The target was a thioesterase family protein from Methylobacteriaceae.

Target sequence: MPVVNAGQIRFRREMRPFQPFHLETRILTWSETHVVMKHRLASRTRDGSPIVNAIALVKAGLYDRAAKSYVPMGRLLDENGLAAEPPEATPEVQAFLHAEEALKRAA

Starting minibinder sequence: SDEIDALRALLKILPRNPDITIETVGEFPATSKKDREKSVAQAIVKALAEQAKKSEDSEQKKLLKFLAESAAKALGVDFPPSEEEEEEEEE

Predicted starting complex, target first:
């Protein structure tokens, strides 16, 4: 079954064709049903300093059609003996989640 | 499913390393200035898919495939990336 996802991209600096870049993917937070990930695309100056070309935010989860519900993160944590609390959402993540929610309602 | 296994693998490493960062490399596509949004999305998906192909750890491979597929769906591009298929067949 397809995973329900949402995403956005923010452009910061020029991306030249075939320019090499480094991709950094981080888990920013999660809820009971979804994980929020950030992809940071950066290239280097000749002194090795990163320049950020673009940032993408992705919200992903798994829908279990048999159970007619999302796979609960709390259950997965419990089954693996984990008690981690999700990191507090930054203003960037909060804005992303609010915009994504508004787009769902507009549909 | 492989997607549930990927989430379990992700959750197993979160409490040990809350600053989880997956690093890989890629190249921006040739058409980057025509459609910047699609170009960034393709670059992300291709980089993650290539890393998954190189990984020998089955849990990491599943995680990278989940990340690539999730990015593709969220950002509106194909999974697997179509550019790999075109270039490998020319003689």
């Amino acid at each position: 079954m397809p995973v329900v996802n949402a995403g956005q991209i923010r452009f910061r600096r020029e991306m030249r064709p075939f320019q090499p870049f480094h991709l950094e993917t981080r888990i920013l937070t999660w809820s009971e049903t979804h994980v929020v990930m950030k992809h940071r695309l950066a290239s280097r100056t000749r002194d090795g300093s990163p320049i950020v070309n673009a940032i993408a935010l992705v919200k992903a989860g798994l829908y279990d059609r048999a159970a007619k519900s999302y796979v609960p993160m709390g259950r997965l944590l419990d089954e693996n003996g984990l008690a981690a609390e999700p990191p507090e959402a930054t203003p960037e993540v909060q804005a992303f989640l609010h915009a994504e929610e508004a787009l769902k309602r507009a549909a | 499913s492989d997607e549930i296994d990927a989430l379990r693998a992700l959750l197993k490493i979160l409490p040990r390393n809350p600053d989880i960062t997956i690093e890989t490399v890629g190249e921006f596509p040739a058409t980057s200035k025509k459609d910047r949004e699609k170009s960034v999305a393709q670059a992300i998906v291709k980089a993650l898919a290539e890393q998954a192909k190189k990984s020998e750890d089955s849990e990491q491979k599943k995680l990278l495939k989940f990340l690539a597929e999730s990015a593709a769906k969220a950002l509106g591009v194909d999974f697997p990336p179509s550019e790999e298929e075109e270039e490998e067949e020319e003689e």

All structures and effects on binding described here were computed predictions, plausible at best and not measured.

## Mutant 1: Ile20Val

Judged against the starting design, Ile20Val conferred no change in predicted binding. This binder loop residue only grazed the target's Thr25, Arg26 and Ile27, and valine did the same, so the shorter side chain probably had little packing to lose. Ile20 stayed.

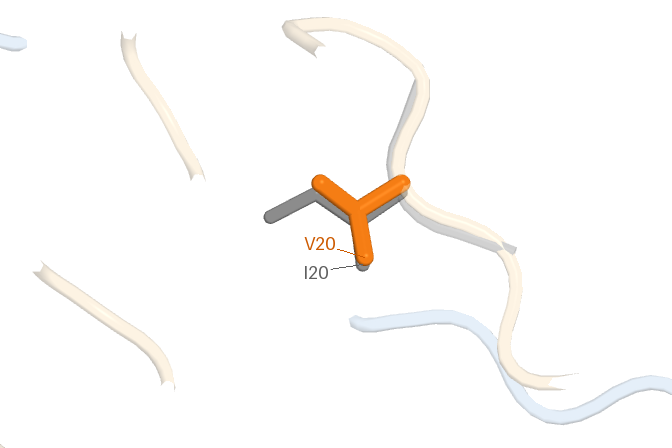
Ile20Val, with the old side chain in gray and the new in orange; target residues, blue in other close-ups, are too distant to appear. Only one of the repeated predictions is pictured each time, with dashes for its possible hydrogen bonds; the text follows the consensus of the predictions, so the two can differ.

## Mutant 2: Ser70Ile

Ser70Ile, in the binder's third helix, gave weaker predicted binding than the best design so far. Serine had lightly touched the target's Val58 and Ala60, whereas isoleucine pressed against Pro2, Val4, Met37 and Ala60. Binder Leu75 meanwhile lost its contact with target Gly7, suggesting that the branched side chain gained its contacts by unseating the helix. The replacement was dropped.

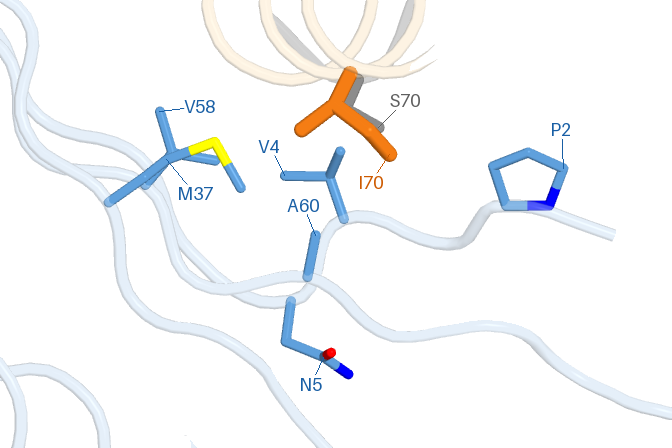
Ser70Ile with target Pro2, Val4, Met37, Val58 and Ala60.

## Mutant 3: Ile44Leu and Ala74Val

When Ile44Leu and Ala74Val were applied, modelled binding weakened sharply, and the binder could no longer be placed reliably. In the second helix, Ile44 had rested on target Leu23, His39 and Leu41, and in the third, Ala74 had rested on target Val58. Both replacements were still hydrophobic, which pointed to a problem of shape, although either could have been responsible. Neither was kept.

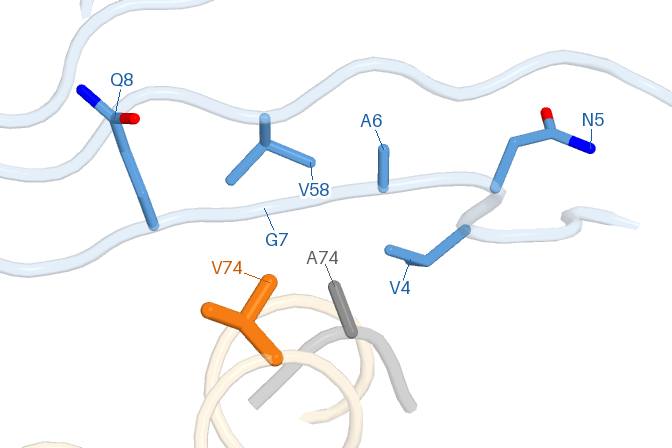
Ala74Val with target Asn5, Ala6, Gly7 and Val58.

## Mutant 4: Phe28Trp and Arg36Phe

Phe28Trp and Arg36Phe were evaluated together and hurt predicted binding. On the binder's strand, tryptophan kept the backbone hydrogen bonds to target Phe18 and Gln19, adding packing against Arg16 and Phe18 while losing Asn53. In the second helix, Phe36 reached target Arg13 and Glu14 as well as the original partners, Phe11 and Met15.

However, binder Glu37 and Val40 both came away from target Ile9, and Val40 also left target Met15. The new rings may have propped the helix off the surface. The pair was discarded.

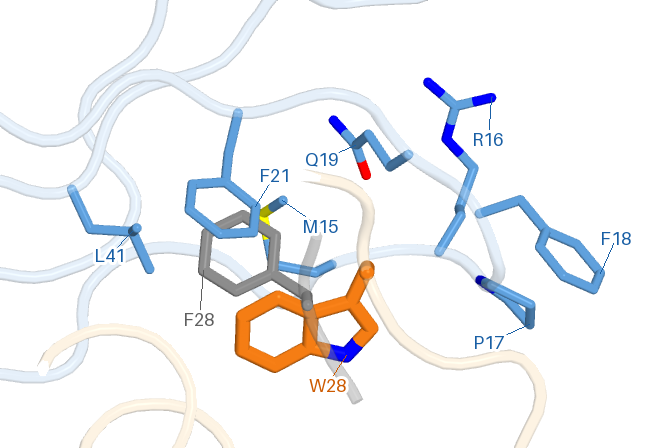
Phe28Trp with target Met15, Arg16, Phe18, Gln19, Phe21 and Leu41.

## Mutant 5: Ala43Phe

Ala43Phe, in the second helix, seemed to leave predicted affinity intact. Alanine had touched target Phe21, and the ring extended to Met15 and Leu41 too. Among other shifts, binder Val40 and Ile44 lost their own contacts with that leucine, so the ring may simply have traded one patch of packing for another. Ala43 stayed.

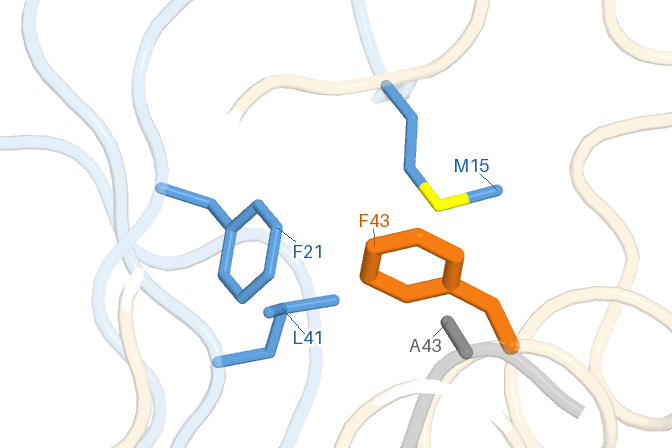
Ala43Phe with target Met15, Phe21 and Leu41.

## Mutant 6: Glu3Leu and Arg36Asp

Judged against the best design so far, Glu3Leu with Arg36Asp made no real difference to computed binding. In the first helix, Leu3 kept the contact with target Leu62 and added Asp64 and Val71. In the second, the short Asp36 lost target Met15 and only skimmed Phe11. A gain may have offset a loss, or neither position mattered much. Neither replacement was carried forward.

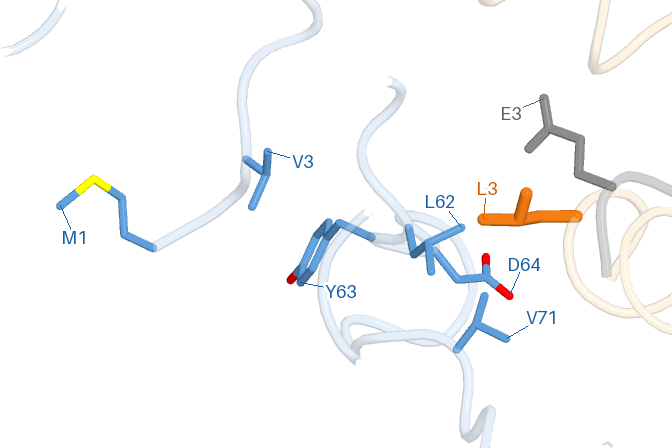
Glu3Leu with target Leu62, Asp64 and Val71.

## Mutant 7: Glu37Asp and Leu48Ala

With Glu37Asp and Leu48Ala, predicted binding was far weaker than for the best design so far, and no dependable complex emerged. Both positions lay in the second helix, Glu37 against target Ile9 and Leu48 against target Leu23. Shortening them plausibly removed support at separate points along the helix, though their shares of the loss could not be separated. Both were dropped.

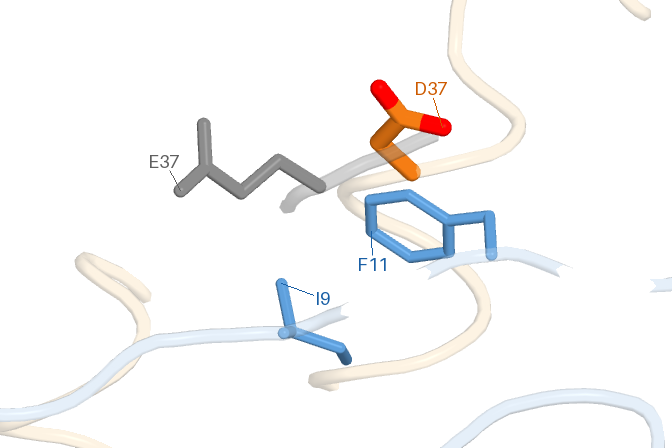
Glu37Asp with target Ile9 and Phe11.

## Mutant 8: Ile44Trp

When Ile44Trp was applied, the binder's predicted hold on the target weakened greatly, leaving no trustworthy placement. Isoleucine had fitted between the second helix and the target's strand residues Leu23, His39 and Leu41. An indole ring was probably too large for that space, and the earlier mutant containing Ile44Leu was also consistent with a site selective for shape. Ile44 stayed.

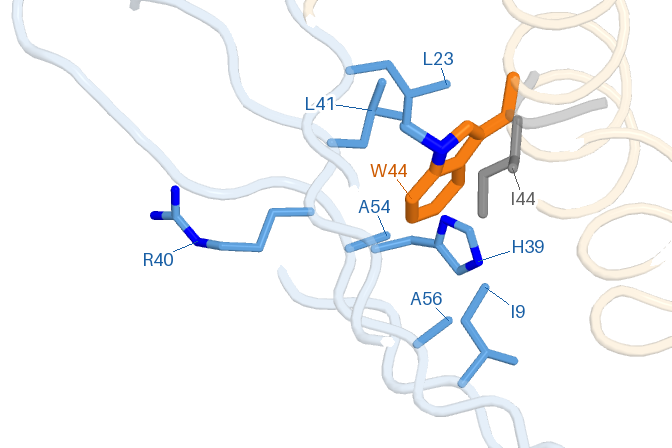
Ile44Trp with target Leu23, His39, Leu41, Ala54 and Ala56.

## Mutant 9: Phe28Met

Phe28Met neither helped nor hurt modelled binding. Methionine preserved the strand's backbone hydrogen bonds to target Phe18 and Gln19 and lay against Met15, Phe18, Gln19 and Phe21, although it no longer reached Leu41 or Asn53. A flexible hydrophobic chain could apparently stand in for the ring. With nothing gained, Phe28 stayed.

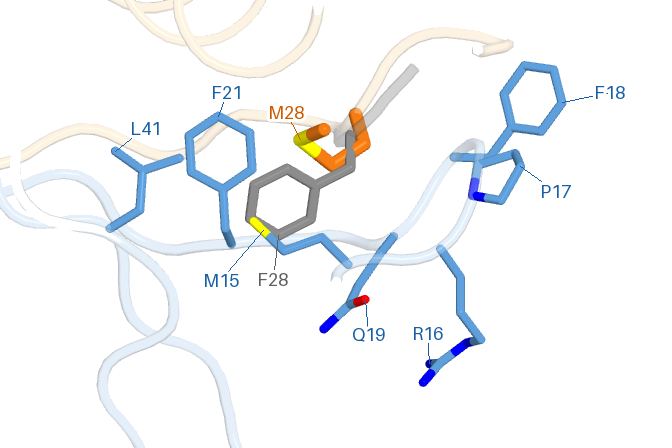
Phe28Met with target Met15, Phe18, Gln19 and Phe21.

## Mutant 10: Leu11Ile and Ala30Val

Leu11Ile with Ala30Val seemed to enhance predicted affinity. In the first helix, Ile11 kept target Leu76 and Leu77 and exchanged Met73 for Asn80 and Leu82. In the loop after the strand, Ala30 had touched target Phe18, while valine found no consistent partner in this prediction.

The binder's N-terminal end also gained contacts with target Asp64, including a hydrogen bond from Ser1. Isoleucine may have suited the target's leucine-rich patch better, but neither replacement was tried alone. Both were carried forward in the new best design so far.

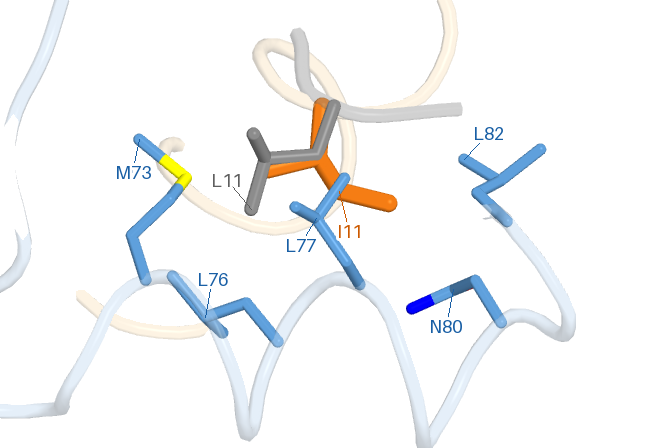
Leu11Ile with target Met73, Leu76, Leu77, Asn80 and Leu82.

## Mutant 11: Leu14Ile and Leu75Val

Judged against the updated design, Leu14Ile with Leu75Val conferred greatly diminished predicted binding, and the binder's position became uncertain. Leu14, in the loop after the first helix, had nestled against target Ile27, Trp30 and Met73. Leu75, in the third helix, had covered target Gly7, Gln8, Ile9 and Val58. Both replacements moved the branch point toward the backbone, and valine also shortened the reach, so either could have spoiled a close fit. Both leucines stayed.

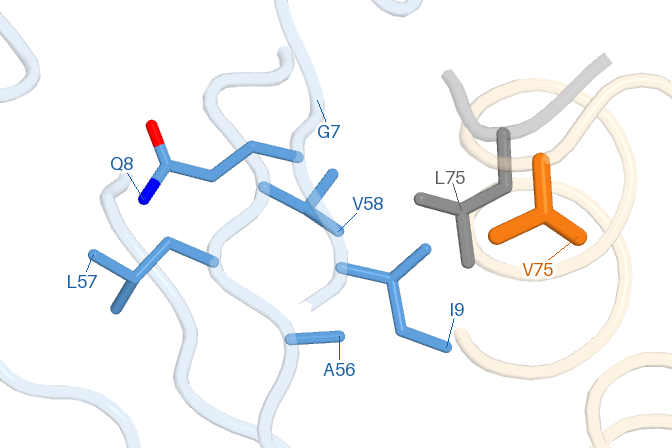
Leu75Val with target Gly7, Gln8, Ile9 and Val58.

## Mutant 12: Ala41Leu

Ala41Leu was predicted to bind far more weakly than the best design so far, with no reliable bound arrangement. Alanine, in the second helix, had only brushed target Ile9. That light contact did not necessarily mean spare room, and leucine may have collided with the target or disturbed the binder's own packing. Ala41 stayed.

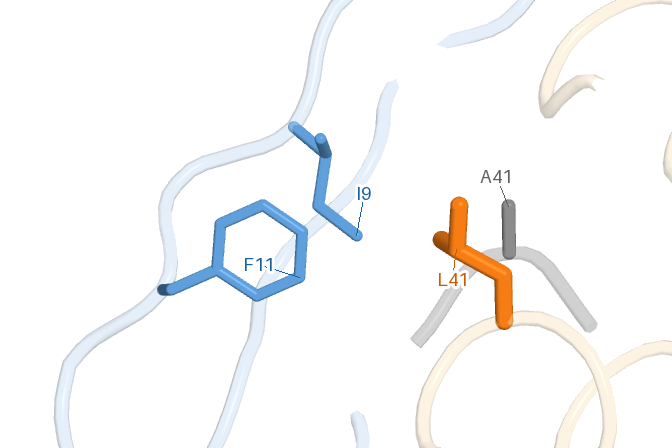
Ala41Leu with target Ile9 and Phe11.

## Mutant 13: Asp19Pro

When Asp19Pro was applied, modelled binding strengthened. The aspartate, in the loop leading into the binder's strand, had formed a salt bridge with target Arg26, which proline scarcely touched. Backbone hydrogen bonds from binder Ile20 to target Thr25 and from binder Ile22 to target Leu23 were lost as well.

In return, binder Pro15 settled against target Ile27 and Leu28, and binder Glu3 hydrogen-bonded to the backbone of target Arg65. Proline restricts backbone motion and may have held the loop in a favorable shape. It joined the best design so far.

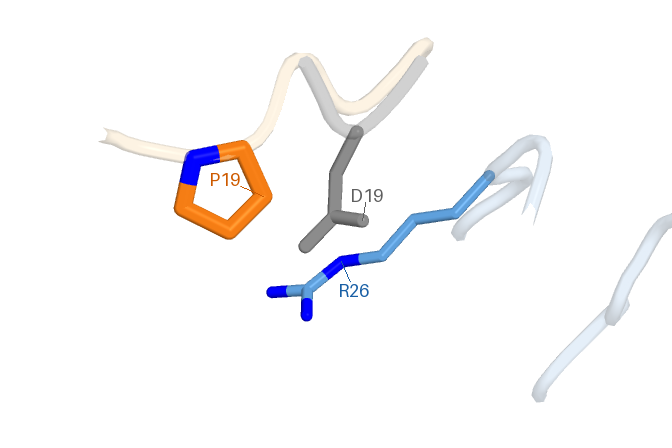
Asp19Pro with target Arg26, the old binder laid onto the new pose.

## Mutant 14: Arg8Lys

Arg8Lys, in the first helix, neither helped nor hurt predicted binding. Arg8 had formed a salt bridge with target Glu79 in the starting design, but by this stage it merely grazed target Asn80. Lysine kept both the charge and that marginal contact, which probably explained the similar result. Arg8 stayed.

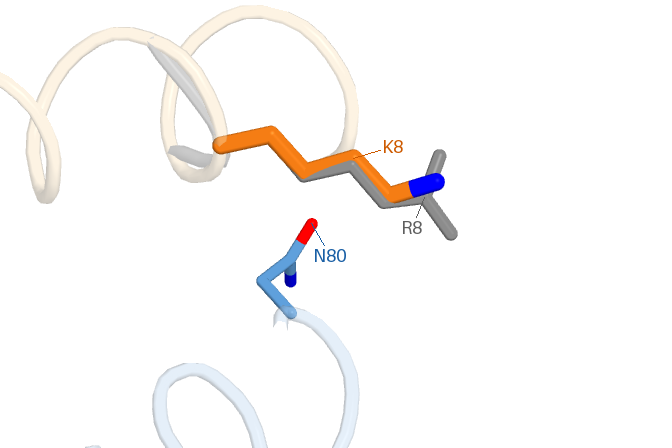
Arg8Lys with target Asn80.

## Mutant 15: Ala47Ile and Leu48Ser

Ala47Ile with Leu48Ser seemed to diminish predicted affinity severely, and no credible complex remained. In the second helix, Ala47 had sat just within reach of target Phe21 and Leu23, and Leu48 had leaned on that same leucine. Isoleucine may have crowded the site, while the small, polar serine removed hydrophobic cover. Both mutants that shortened Leu48 fared badly, though each carried another replacement. The pair was dropped.

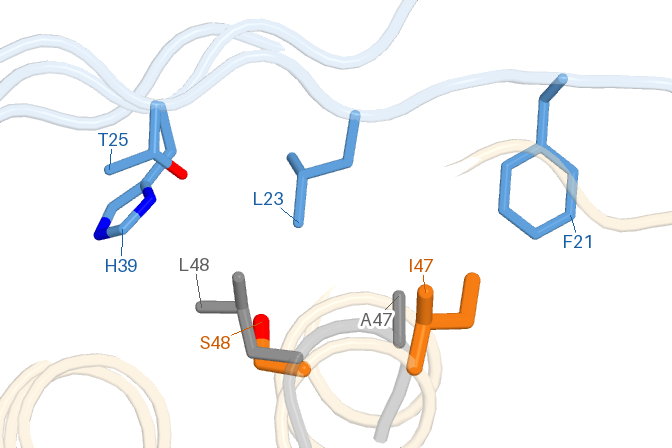
Ala47Ile and Leu48Ser with target Phe21, Leu23, Thr25 and His39.

## Mutant 16: Glu69Asp and Ser70Val

Judged against the best design so far, Glu69Asp with Ser70Val conferred much poorer computed binding. In the third helix, the shorter Asp69 lost the salt bridge to target Arg65, and binder Glu3 also lost contacts with that arginine. Val70 pressed on target Met37 and Ala60, which serine had only skimmed. This echoed Ser70Ile and suggested that branched hydrophobic residues fitted poorly there, although the lost salt bridge could have mattered as much. Neither was kept.

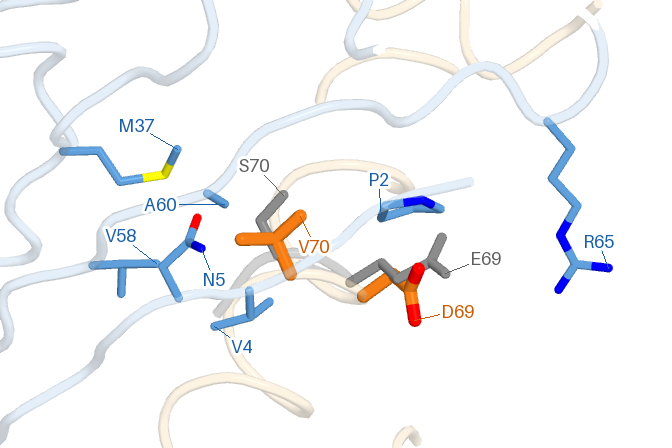
Glu69Asp and Ser70Val with target Pro2, Met37, Ala60 and Arg65.

## Mutant 17: Ile22Arg

Ile22Arg gave weaker predicted binding than the best design so far. Ile22 had joined the binder's strand to target Thr25 through a backbone hydrogen bond, whereas arginine made only glancing contact with target His22 and Leu23. The preceding loop also shifted, taking binder Pro15 off target Ile27 and Leu28. Isoleucine favors strand geometry and probably helped keep the pairing aligned, and it was retained.

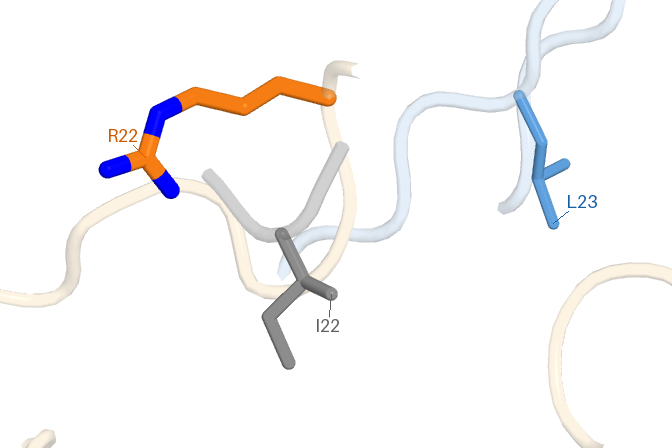
Ile22Arg with target Leu23, the old binder laid onto the new pose.

## Mutant 18: Ile20Tyr

When Ile20Tyr was applied, predicted binding weakened. Isoleucine had lightly touched target Thr25 and Arg26 from its loop, and tyrosine made no lasting contact. Farther away, binder Leu7 lost target Leu76, and binder Leu14 lost target Met73. The local contacts did not explain the result, but since valine had been tolerated earlier, the bulky ring may have disturbed the binder's own packing. Ile20 stayed.

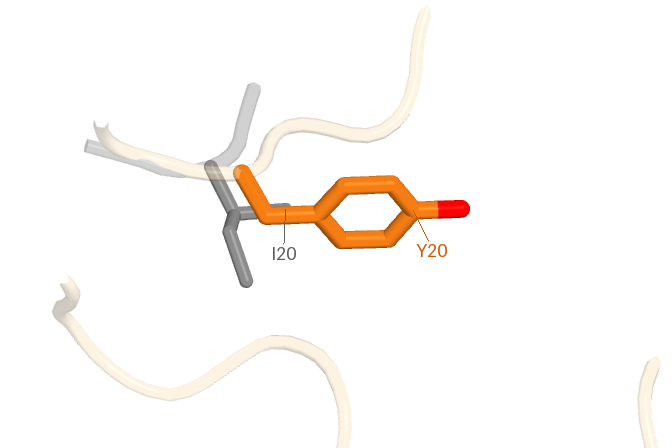
Ile20Tyr, with no target residue near enough to be drawn.

## The resulting design

The best design overall was mutant 13, carrying Leu11Ile, Asp19Pro and Ala30Val. It was predicted to bind far better than the starting design, with a confidently modelled interface in which binder Val30 did rest against target Phe18.

Final sequence: SDEIDALRALIKILPRNPPITIETVGEFPVTSKKDREKSVAQAIVKALAEQAKKSEDSEQKKLLKFLAESAAKALGVDFPPSEEEEEEEEE

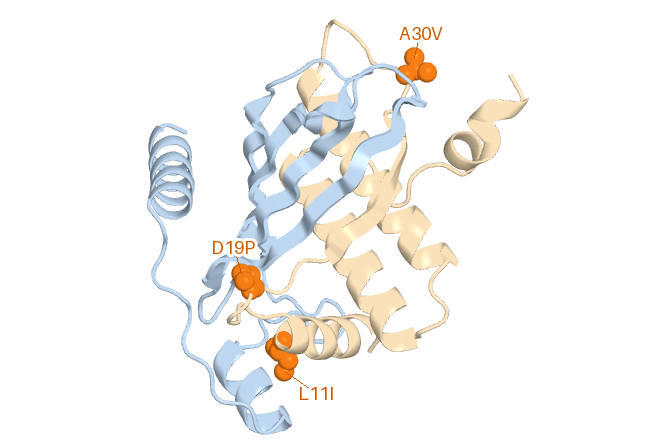
The whole final complex, with the target in pale blue, the binder in pale orange and the side chains of Leu11Ile, Asp19Pro and Ala30Val as orange spheres.

## What the target wanted from a binder

The predictions favored a binder strand, from Ile22 to Phe28, paired by backbone hydrogen bonds with the target between Phe18 and Thr25. Isoleucine suited binder position 22, and either phenylalanine or methionine served at 28. In the preceding loop, proline at 19 did better than a salt-bridging aspartate, and position 20 suited a modest aliphatic side chain.

Hydrophobic packing carried much of the remaining interface. Binder Ile44 and Leu48 covered the target's sheet around Leu23, binder Ala74 and Leu75 met target Val58, and binder Ile11 and Leu14 reached the target's patch around Trp30, Met73 and Leu76. The favored design kept small residues at binder positions 41, 47 and 70, and a glutamate at 69 long enough to reach target Arg65. Support for the choices at 11, 14, 30, 47, 48, 69, 74 and 75 came only from paired replacements.

The predictions argued most directly against added bulk at binder positions 41 and 44, followed by isoleucine at 70, arginine at 22 and tyrosine at 20. Shortening Leu48 or Leu75 also looked risky. Larger side chains that gained contacts while displacing their neighbors' contacts brought no predicted benefit.